User: The target is a HotDog ACOT-type domain-containing protein from Xanthomonas campestris.

Target sequence: MSDSPQTPPPIEARMAEIVFPNHTNHMGTLFGGQALAWMDKAAFLAASRYARRTVVTARSDQVDFKLPIRQGQMVETIARVVSVGRSSIKVEVELIAEDLLSGARELCTRGHFVMIALGDDGKPTSVPALPAA

Starting minibinder: MTREVEVDTYAEALRTMQELFNDFPNSLLPDDIEPGLTVDTTVEPIRRSDGRYTVRLTVRVERRSR

Backbone model:
């Protein structure tokens, strides 16, 4: 095995939650606001670990609700750093629903979150460049 | 939909940005988001002429395509 130990800096965060009734409307479908909150948390984790700085969310872009997520499913939230500016970190976030018994998985929601890295003074601070190929 | 909060300092503005996003699931979106909807959210601090800050949260919900 010749895998290089020099993988890129941490650029991905994953979270898993089970969808309980209190996360859902009367139809058993995950609240959109709860979905966004999970996505934002995952983006925060990915960006924080990438920059090793405190971050704040400035924007969510084109969060596309493709399929409903239902009570009893697992949701895996996958956040990946896809681009950076001077102090900004763009994170692609997906919610993937999984049936716990069958293992079937479906992409349910995808969007982007723009995170701003902050220095010790609370002002925007520069972040590392993504590794070049 | 727009929500604005006025604060005195930049540090307060940053905390308010985080608080508005934390409150997000409970205040700004309909309980049912149908498949086919797209949501855009912006939270920005805006420095006022008097040196204070307005933190503005804007949420836009659109139908992707029918």
């Amino acid at each position: 095995m010749s895998d290089s130990p020099q993988t890129p800096p941490p650029i991905e965060a994953r979270m898993a939650e089970i969808v309980f009734p209190n996360h859902t409307n009367h139809m058993g479908t995950l609240f959109g606001g709860q979905a966004l909150a999970w996505m934002d948390k995952a983006a925060f984790l990915a960006a924080s670990r990438y920059a090793r700085r405190t971050v704040v969310t400035a924007r969510s872009d084109q969060v596309d609700f493709k399929l409903p997520i239902r009570q009893g499913q697992m949701v895996e939230t996958i956040a990946r750093v896809v681009s950076v500016g001077r102090s900004s970190i763009k994170v692609e976030v997906e919610l993937i629903a999984e049936d716990l018994l069958s293992g079937a998985r479906e992409l349910c929601t995808r969007g982007h979150f723009v995170m701003i890295a902050l220095g010790d003074d609370g002002k925007p601070t520069s972040v590392p460049a993504l590794p070049a190929a | 939909m727009t929500r604005e909060v006025e604060v005195d300092t930049y540090a307060e503005a940053l905390r308010t940005m985080q608080e508005l996003f934390n409150d997000f699931p409970n205040s700004l979106l309909p309980d049912d988001i149908e498949p086919g909807l797209t949501v855009d959210t912006t939270v920005e601090p805006i420095r006022r002429s008097d040196g204070r800050y307005t933190v503005r949260l804007t949420v836009r919900v659109e139908r992707r395509s029918r």

All structures and binding outcomes here are computed, not measured.

The first step is I33S with V43A. Binder loop residue Ile33 rests on target Gly32 and Phe65, while strand residue Val43 pairs backbones with target Ala58. Tell me what these swaps do to predicted affinity.

Model: They lower it. Ser33 hydrogen-bonds to the target's Leu30 backbone, and Ala43 keeps the pairing. Lost hydrophobic packing may be responsible, but neither swap is isolated.

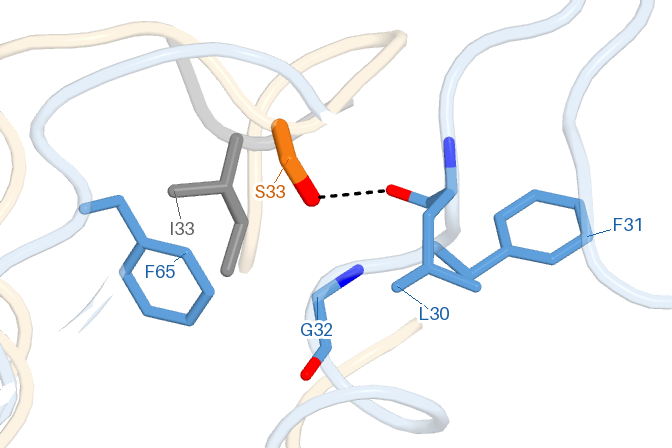
I33S is shown with the old side chain gray, the new one orange, and target Leu30, Gly32 and Phe65 blue. In every panel, a dashed line is a polar contact in that particular model; the text goes by what most predictions agree on, which may be fewer bonds.

User: Binder helix residue Phe21 lies against target Asp40 and Thr57. Does F21L sacrifice binding strength?

Model: Yes, predicted strength is sacrificed. Leu21 cannot be placed reliably; the site may need a broad ring.

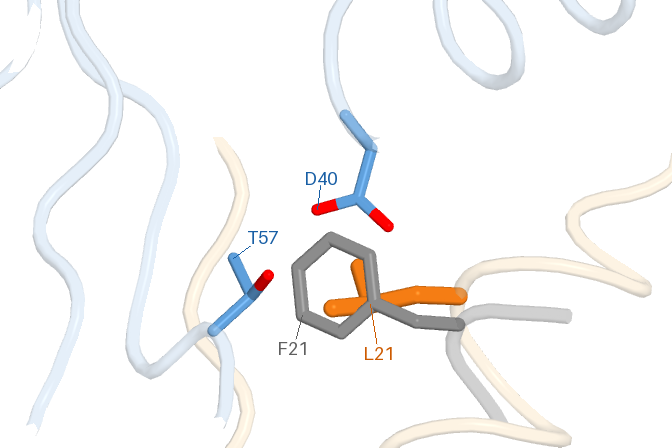
F21L is shown beside target Asp40 and Thr57.

User: Binder Val39 pairs with target Val63 and touches Phe65; binder Thr41 hydrogen-bonds to target Ser60. Is V39Y with T41N an upgrade or a downgrade?

Model: A predicted downgrade. Both keep their strand pairing, though Asn41 bonds less extensively to target Ser60. Tyrosine may also be too bulky.

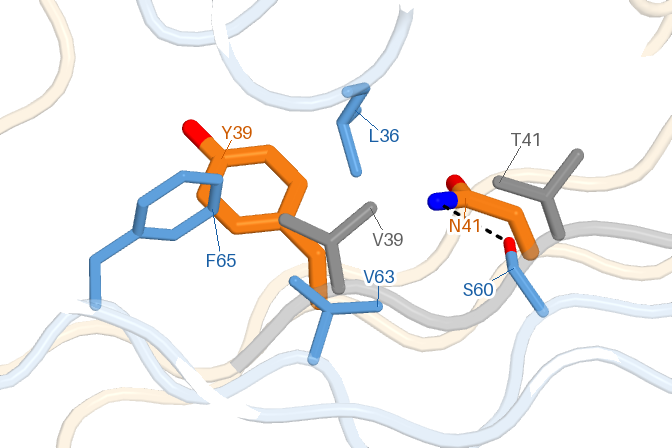
V39Y and T41N appear with target Ser60, Val63 and Phe65.

User: Binder Pro25 touches target Gly33, Gln34 and Ala37; binder Glu34 grazes target Phe65. Does P25Q with E34P outperform the running best?

Model: No, they are predicted to perform alike. Gln25 meets target Leu36 and hydrogen-bonds to its backbone, while Pro34 stays peripheral. Gains and losses elsewhere may cancel.

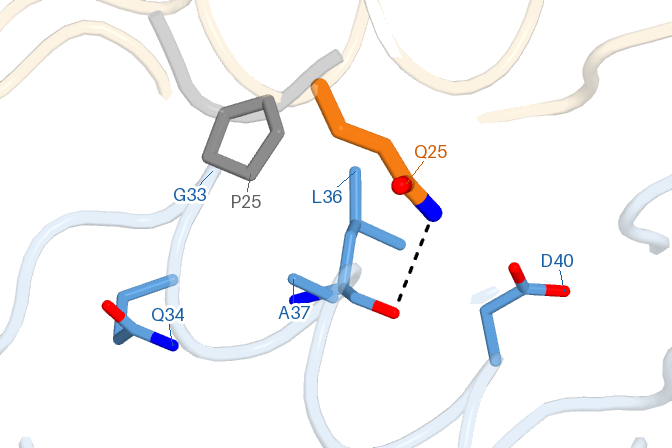
P25Q appears with target Gly33, Gln34, Leu36 and Ala37.

User: Any binding penalty from V39F alone, where the binder's valine meets target Phe65?

Model: Yes, a predicted penalty. The pose is uncertain, but together with the tyrosine variant this suggests little room for a ring.

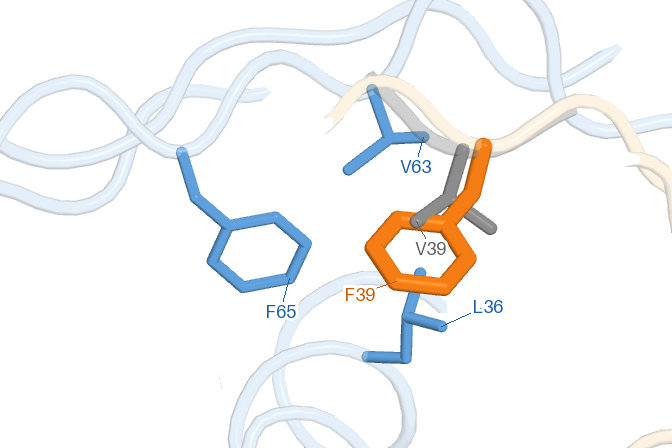
V39F is shown near target Val63 and Phe65.

User: Binder strand residue Thr38 touches target Gln62. Should I prioritize T38W?

Model: No particular reason; predicted binding is about unchanged. Trp38 also reaches target Asp64, but a ring against these polar residues apparently adds little.

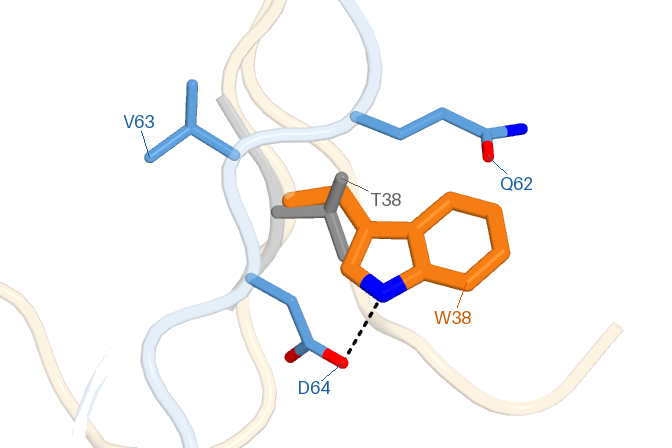
T38W appears alongside target Gln62 and Asp64.

User: Binder Phe24, Thr38 and Thr41 contact target Leu36, Gln62 and Ser60, respectively. Tell me what F24W, T38R and T41E together do to affinity.

Model: They lower predicted affinity. No dependable pose emerges, so contacts cannot explain why.

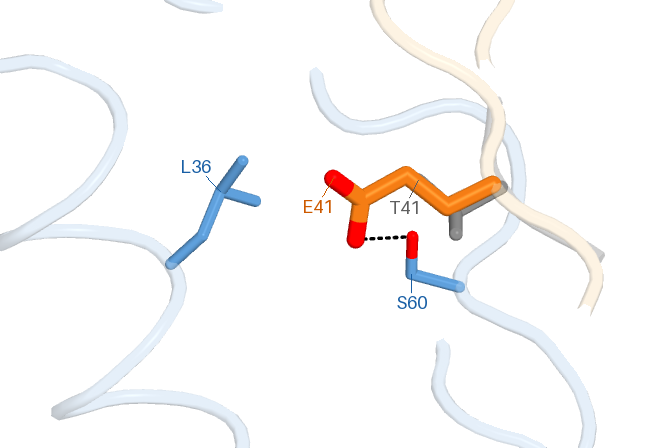
T41E is shown with target Leu36 and Ser60.

User: Does F21E, replacing the binder's ring beside target Asp40 and Thr57, sacrifice strength?

Model: Yes, computed strength drops. Glu21 has no reliable placement, but plausibly loses packing and repels target Asp40.

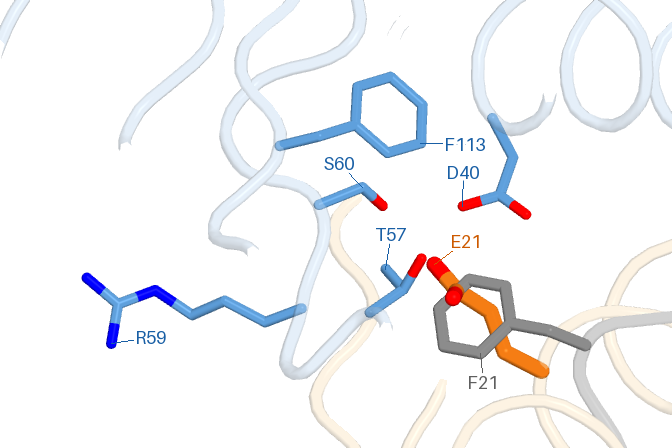
F21E appears among target Asp40, Thr57 and Arg59.

User: Binder Tyr10 touches target Lys123. Is Y10F an upgrade or a downgrade when joined by F21K and T41I, whose old residues face target Asp40 and Ser60?

Model: A predicted downgrade, with an unresolved pose. Lysine could complement target Asp40, yet losing the ring may matter more. The swaps cannot be separated.

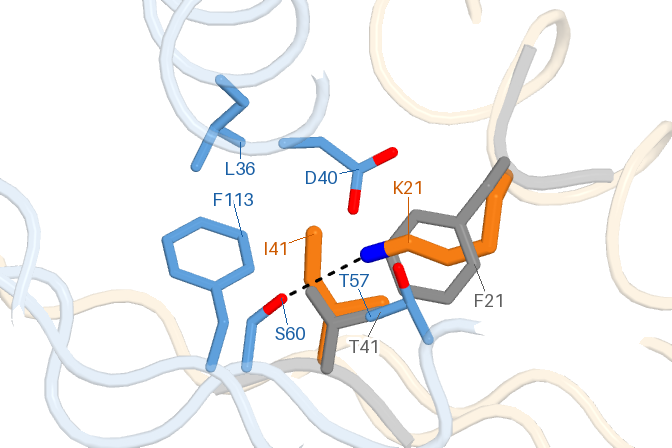
F21K and T41I appear with target Asp40, Thr57 and Ser60.

User: Does F21W, enlarging the binder's ring against target Asp40 and Thr57, outperform the running best?

Model: No, they perform alike in the predictions. Trp21 keeps those contacts, hydrogen-bonds to target Asp40 and reaches Arg59, Ser60 and Phe113. A large aromatic seems sufficient, with extra contacts adding little.

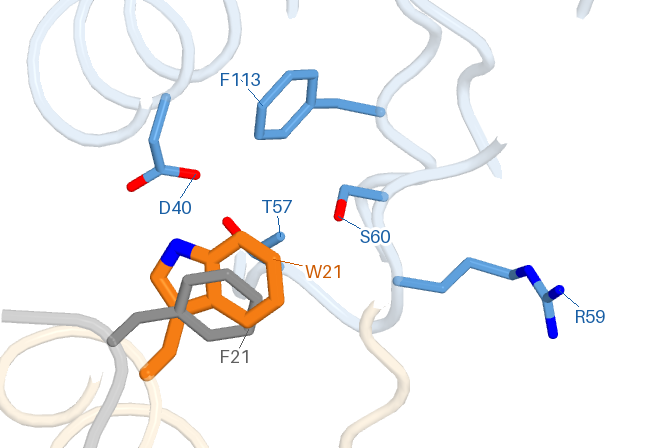
F21W is shown among target Asp40, Thr57, Arg59, Ser60 and Phe113.

User: Binder helix residue Leu14 sits against target Leu118 and Gly122. Any penalty from L14V?

Model: None predicted, and no bonus either. Val14 retains only target Leu118, while binder Met17 picks up target Val56, perhaps compensating.

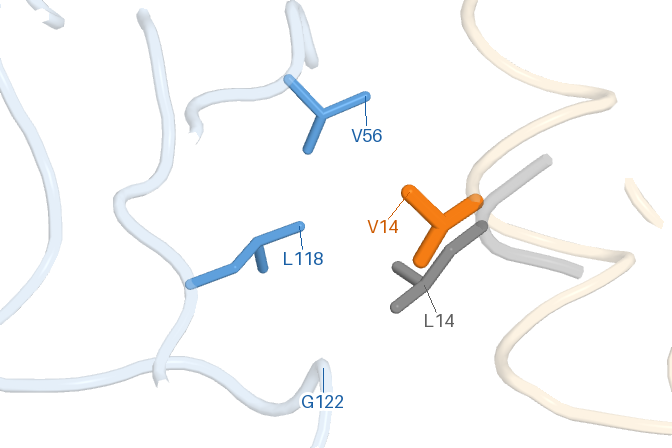
L14V appears near target Val56, Leu118 and Gly122.

User: Binder Leu37 pairs backbones with target Phe65. Should I prioritize L37T?

Model: Yes; predicted binding rises, and this replaces the starting design as the running best. The pairing persists, and binder Asp31's backbone gains a hydrogen bond to target Asn25. Threonine, being beta-branched, may steady the strand.

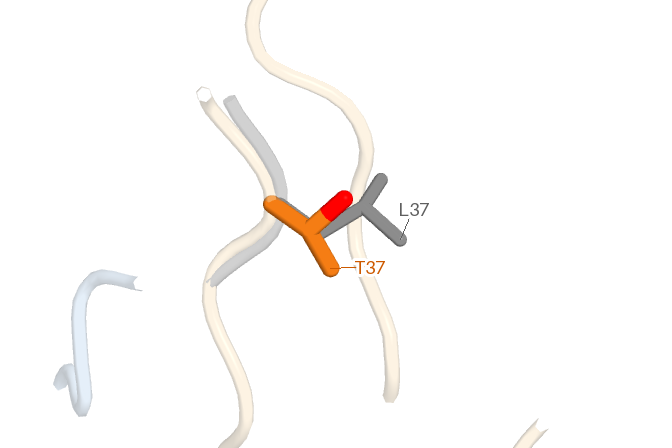
L37T is shown with no target residue close enough to draw.

User: Binder Thr37 now holds that pairing with target Phe65. Tell me what T37E does to affinity.

Model: It lowers predicted affinity, so Thr37 stays. Glu37 still pairs, but binder Asp31's new bond disappears, consistent with threonine supporting the local backbone shape.

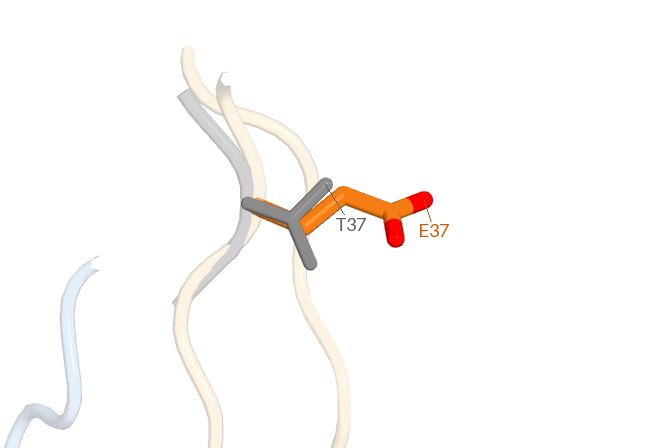
T37E is shown with no target residue within drawing range.

User: Binder helix residue Asn26 has no lasting target contact. Does N26W sacrifice strength?

Model: Yes, modelled strength falls. Trp26 reaches target Gly33 and Leu36, while binder Tyr10 loses its packing against target Gly122. The added bulk may shift the helix.

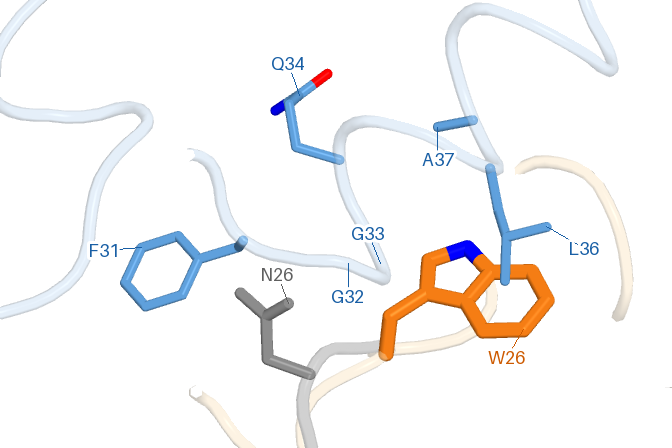
N26W appears beside target Gly33 and Leu36.

User: Binder Phe21 meets target Asp40 and Thr57, Phe24 meets target Leu36, and Thr38 now only brushes the target strand. Is F21T with F24H and T38Y an upgrade or a downgrade?

Model: A large predicted downgrade, without a trustworthy pose. Removing both phenylalanines may strip the helix of its hydrophobic face.

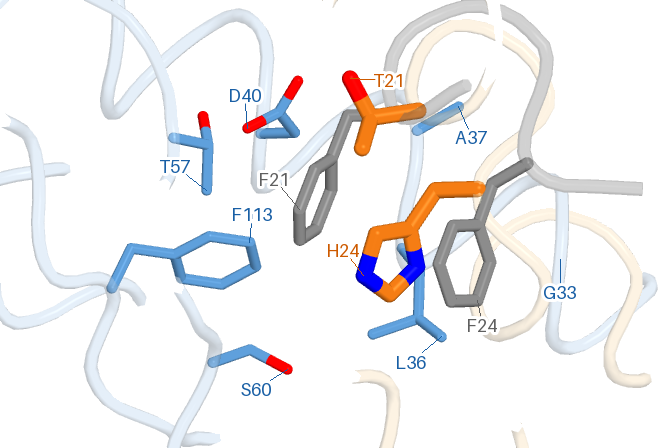
F21T and F24H are overlaid on the earlier design's pose, near target Leu36, Asp40 and Thr57.

User: With binder Phe21 against target Asp40 and Thr57, and Val43 paired to target Ala58, does F21H plus V43E outperform the running best?

Model: No, it is predicted to underperform by a wide margin. Those contacts survive, and His21 even hydrogen-bonds to target Asp40, so contacts do not explain the loss. Both positions may prefer hydrophobic side chains.

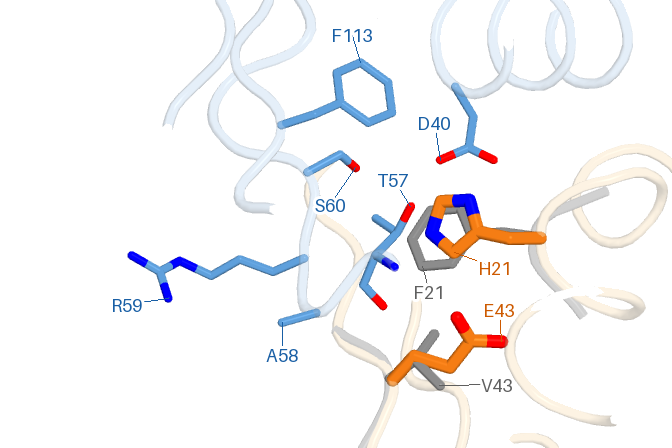
F21H and V43E appear with target Asp40, Thr57 and Ala58.

User: Binder Gln18 bonds to target Val55's backbone and touches Val56; binder Phe24 meets target Leu36, and binder Asp32 bonds to target Asn25. Any penalty from Q18F, F24Y and D32G together?

Model: Yes, a predicted penalty. Phe18 moves to target Phe44, Tyr24 keeps target Leu36, and Gly32 scarcely reaches target Asn25. The lost hydrogen bonds may contribute.

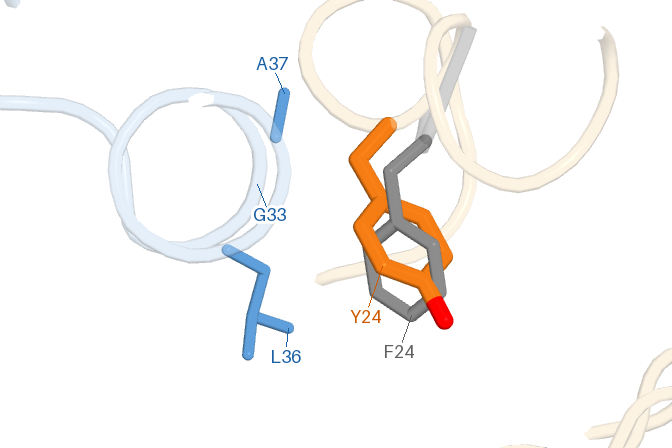
F24Y is shown by target Gly33, Leu36 and Ala37.

User: Binder Leu14 touches target Leu118 and Gly122, while binder Pro25 now lacks a steady contact. Should I prioritize L14Y with P25Y?

Model: Yes; expected binding rises, and both carry forward. Tyr14 spreads over target Ile116, Leu118 and Pro124. Tyr25 lies along target Gly33, Leu36 and Ala37 and hydrogen-bonds to Asp40, as binder Gln18 now does too. The rings probably cover nonpolar surface better, though neither earns separate credit.

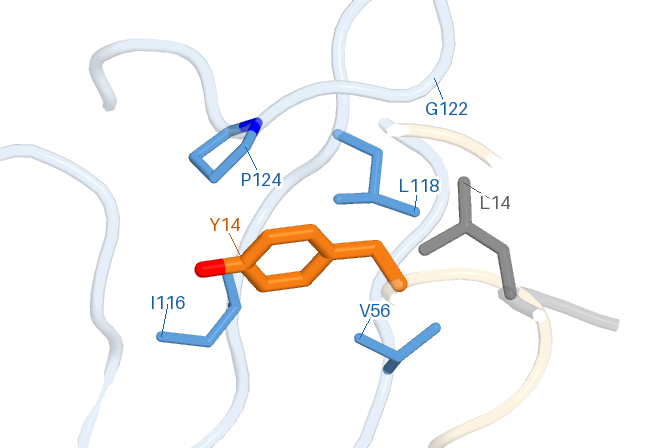
L14Y appears with target Ile116, Leu118 and Pro124.

User: Binder Leu29 touches target Phe31. The binder's own Asp40 bonds to target Gln62's backbone near Asp61, and binder Thr41 bonds to target Ser60. Tell me what L29I, D40N and T41I do to affinity.

Model: They raise predicted affinity, and this step is kept. Ile29 retains target Phe31. Asn40 keeps its bond and packs against target Gln62, probably relieving repulsion from Asp61. Ile41 stays paired with target Ser60 and packs against it. T41I also appears in an earlier losing combination, so its own contribution is unclear.

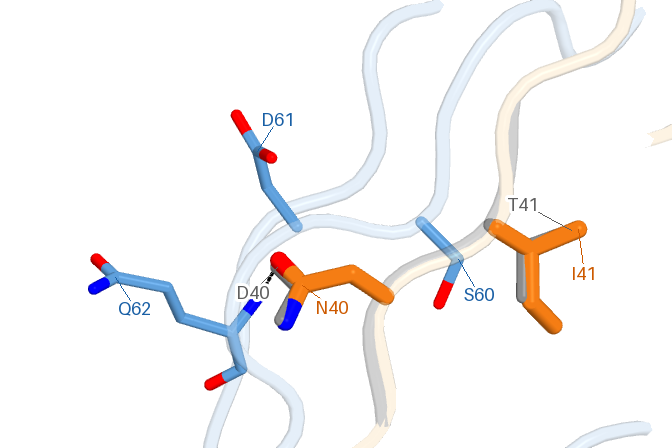
T41I and D40N appear opposite target Ser60, Asp61 and Gln62.

User: Which design is best overall?

Model: The one carrying L14Y, P25Y, L29I, L37T, D40N and T41I. It is predicted to bind far better than the start, with a confidently modelled interface.

Final sequence: MTREVEVDTYAEAYRTMQELFNDFYNSLIPDDIEPGTTVNITVEPIRRSDGRYTVRLTVRVERRSR

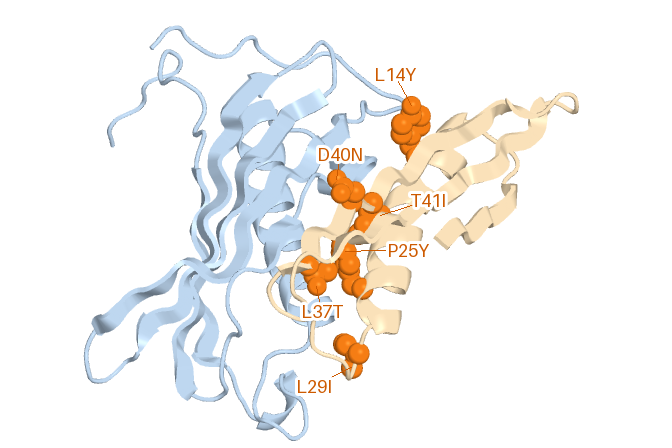
The final complex shows the target pale blue, the binder pale orange and the changed side chains as orange spheres.

User: What does this target want from a binder?

Model: The predictions favor a binder strand, positions 36 to 43, pairing with target Ala58, Ser60, Val63 and Phe65. Beta-branched Thr37, Val39, Ile41 and Val43 suit that strand, with neutral Asn40 near target Asp61.

On the binder helix, they favor a large aromatic at 21, tyrosines at 14 and 25 as a pair, and hydrogen-bonding Gln18. In the binder loop, hydrophobic Ile29 and Ile33 cover target Phe31 and Phe65.

They disfavor smaller or charged residues at binder position 21, rings at 39, glutamate at 37 and tryptophan at 26. Extra contacts alone do not guarantee stronger predicted binding.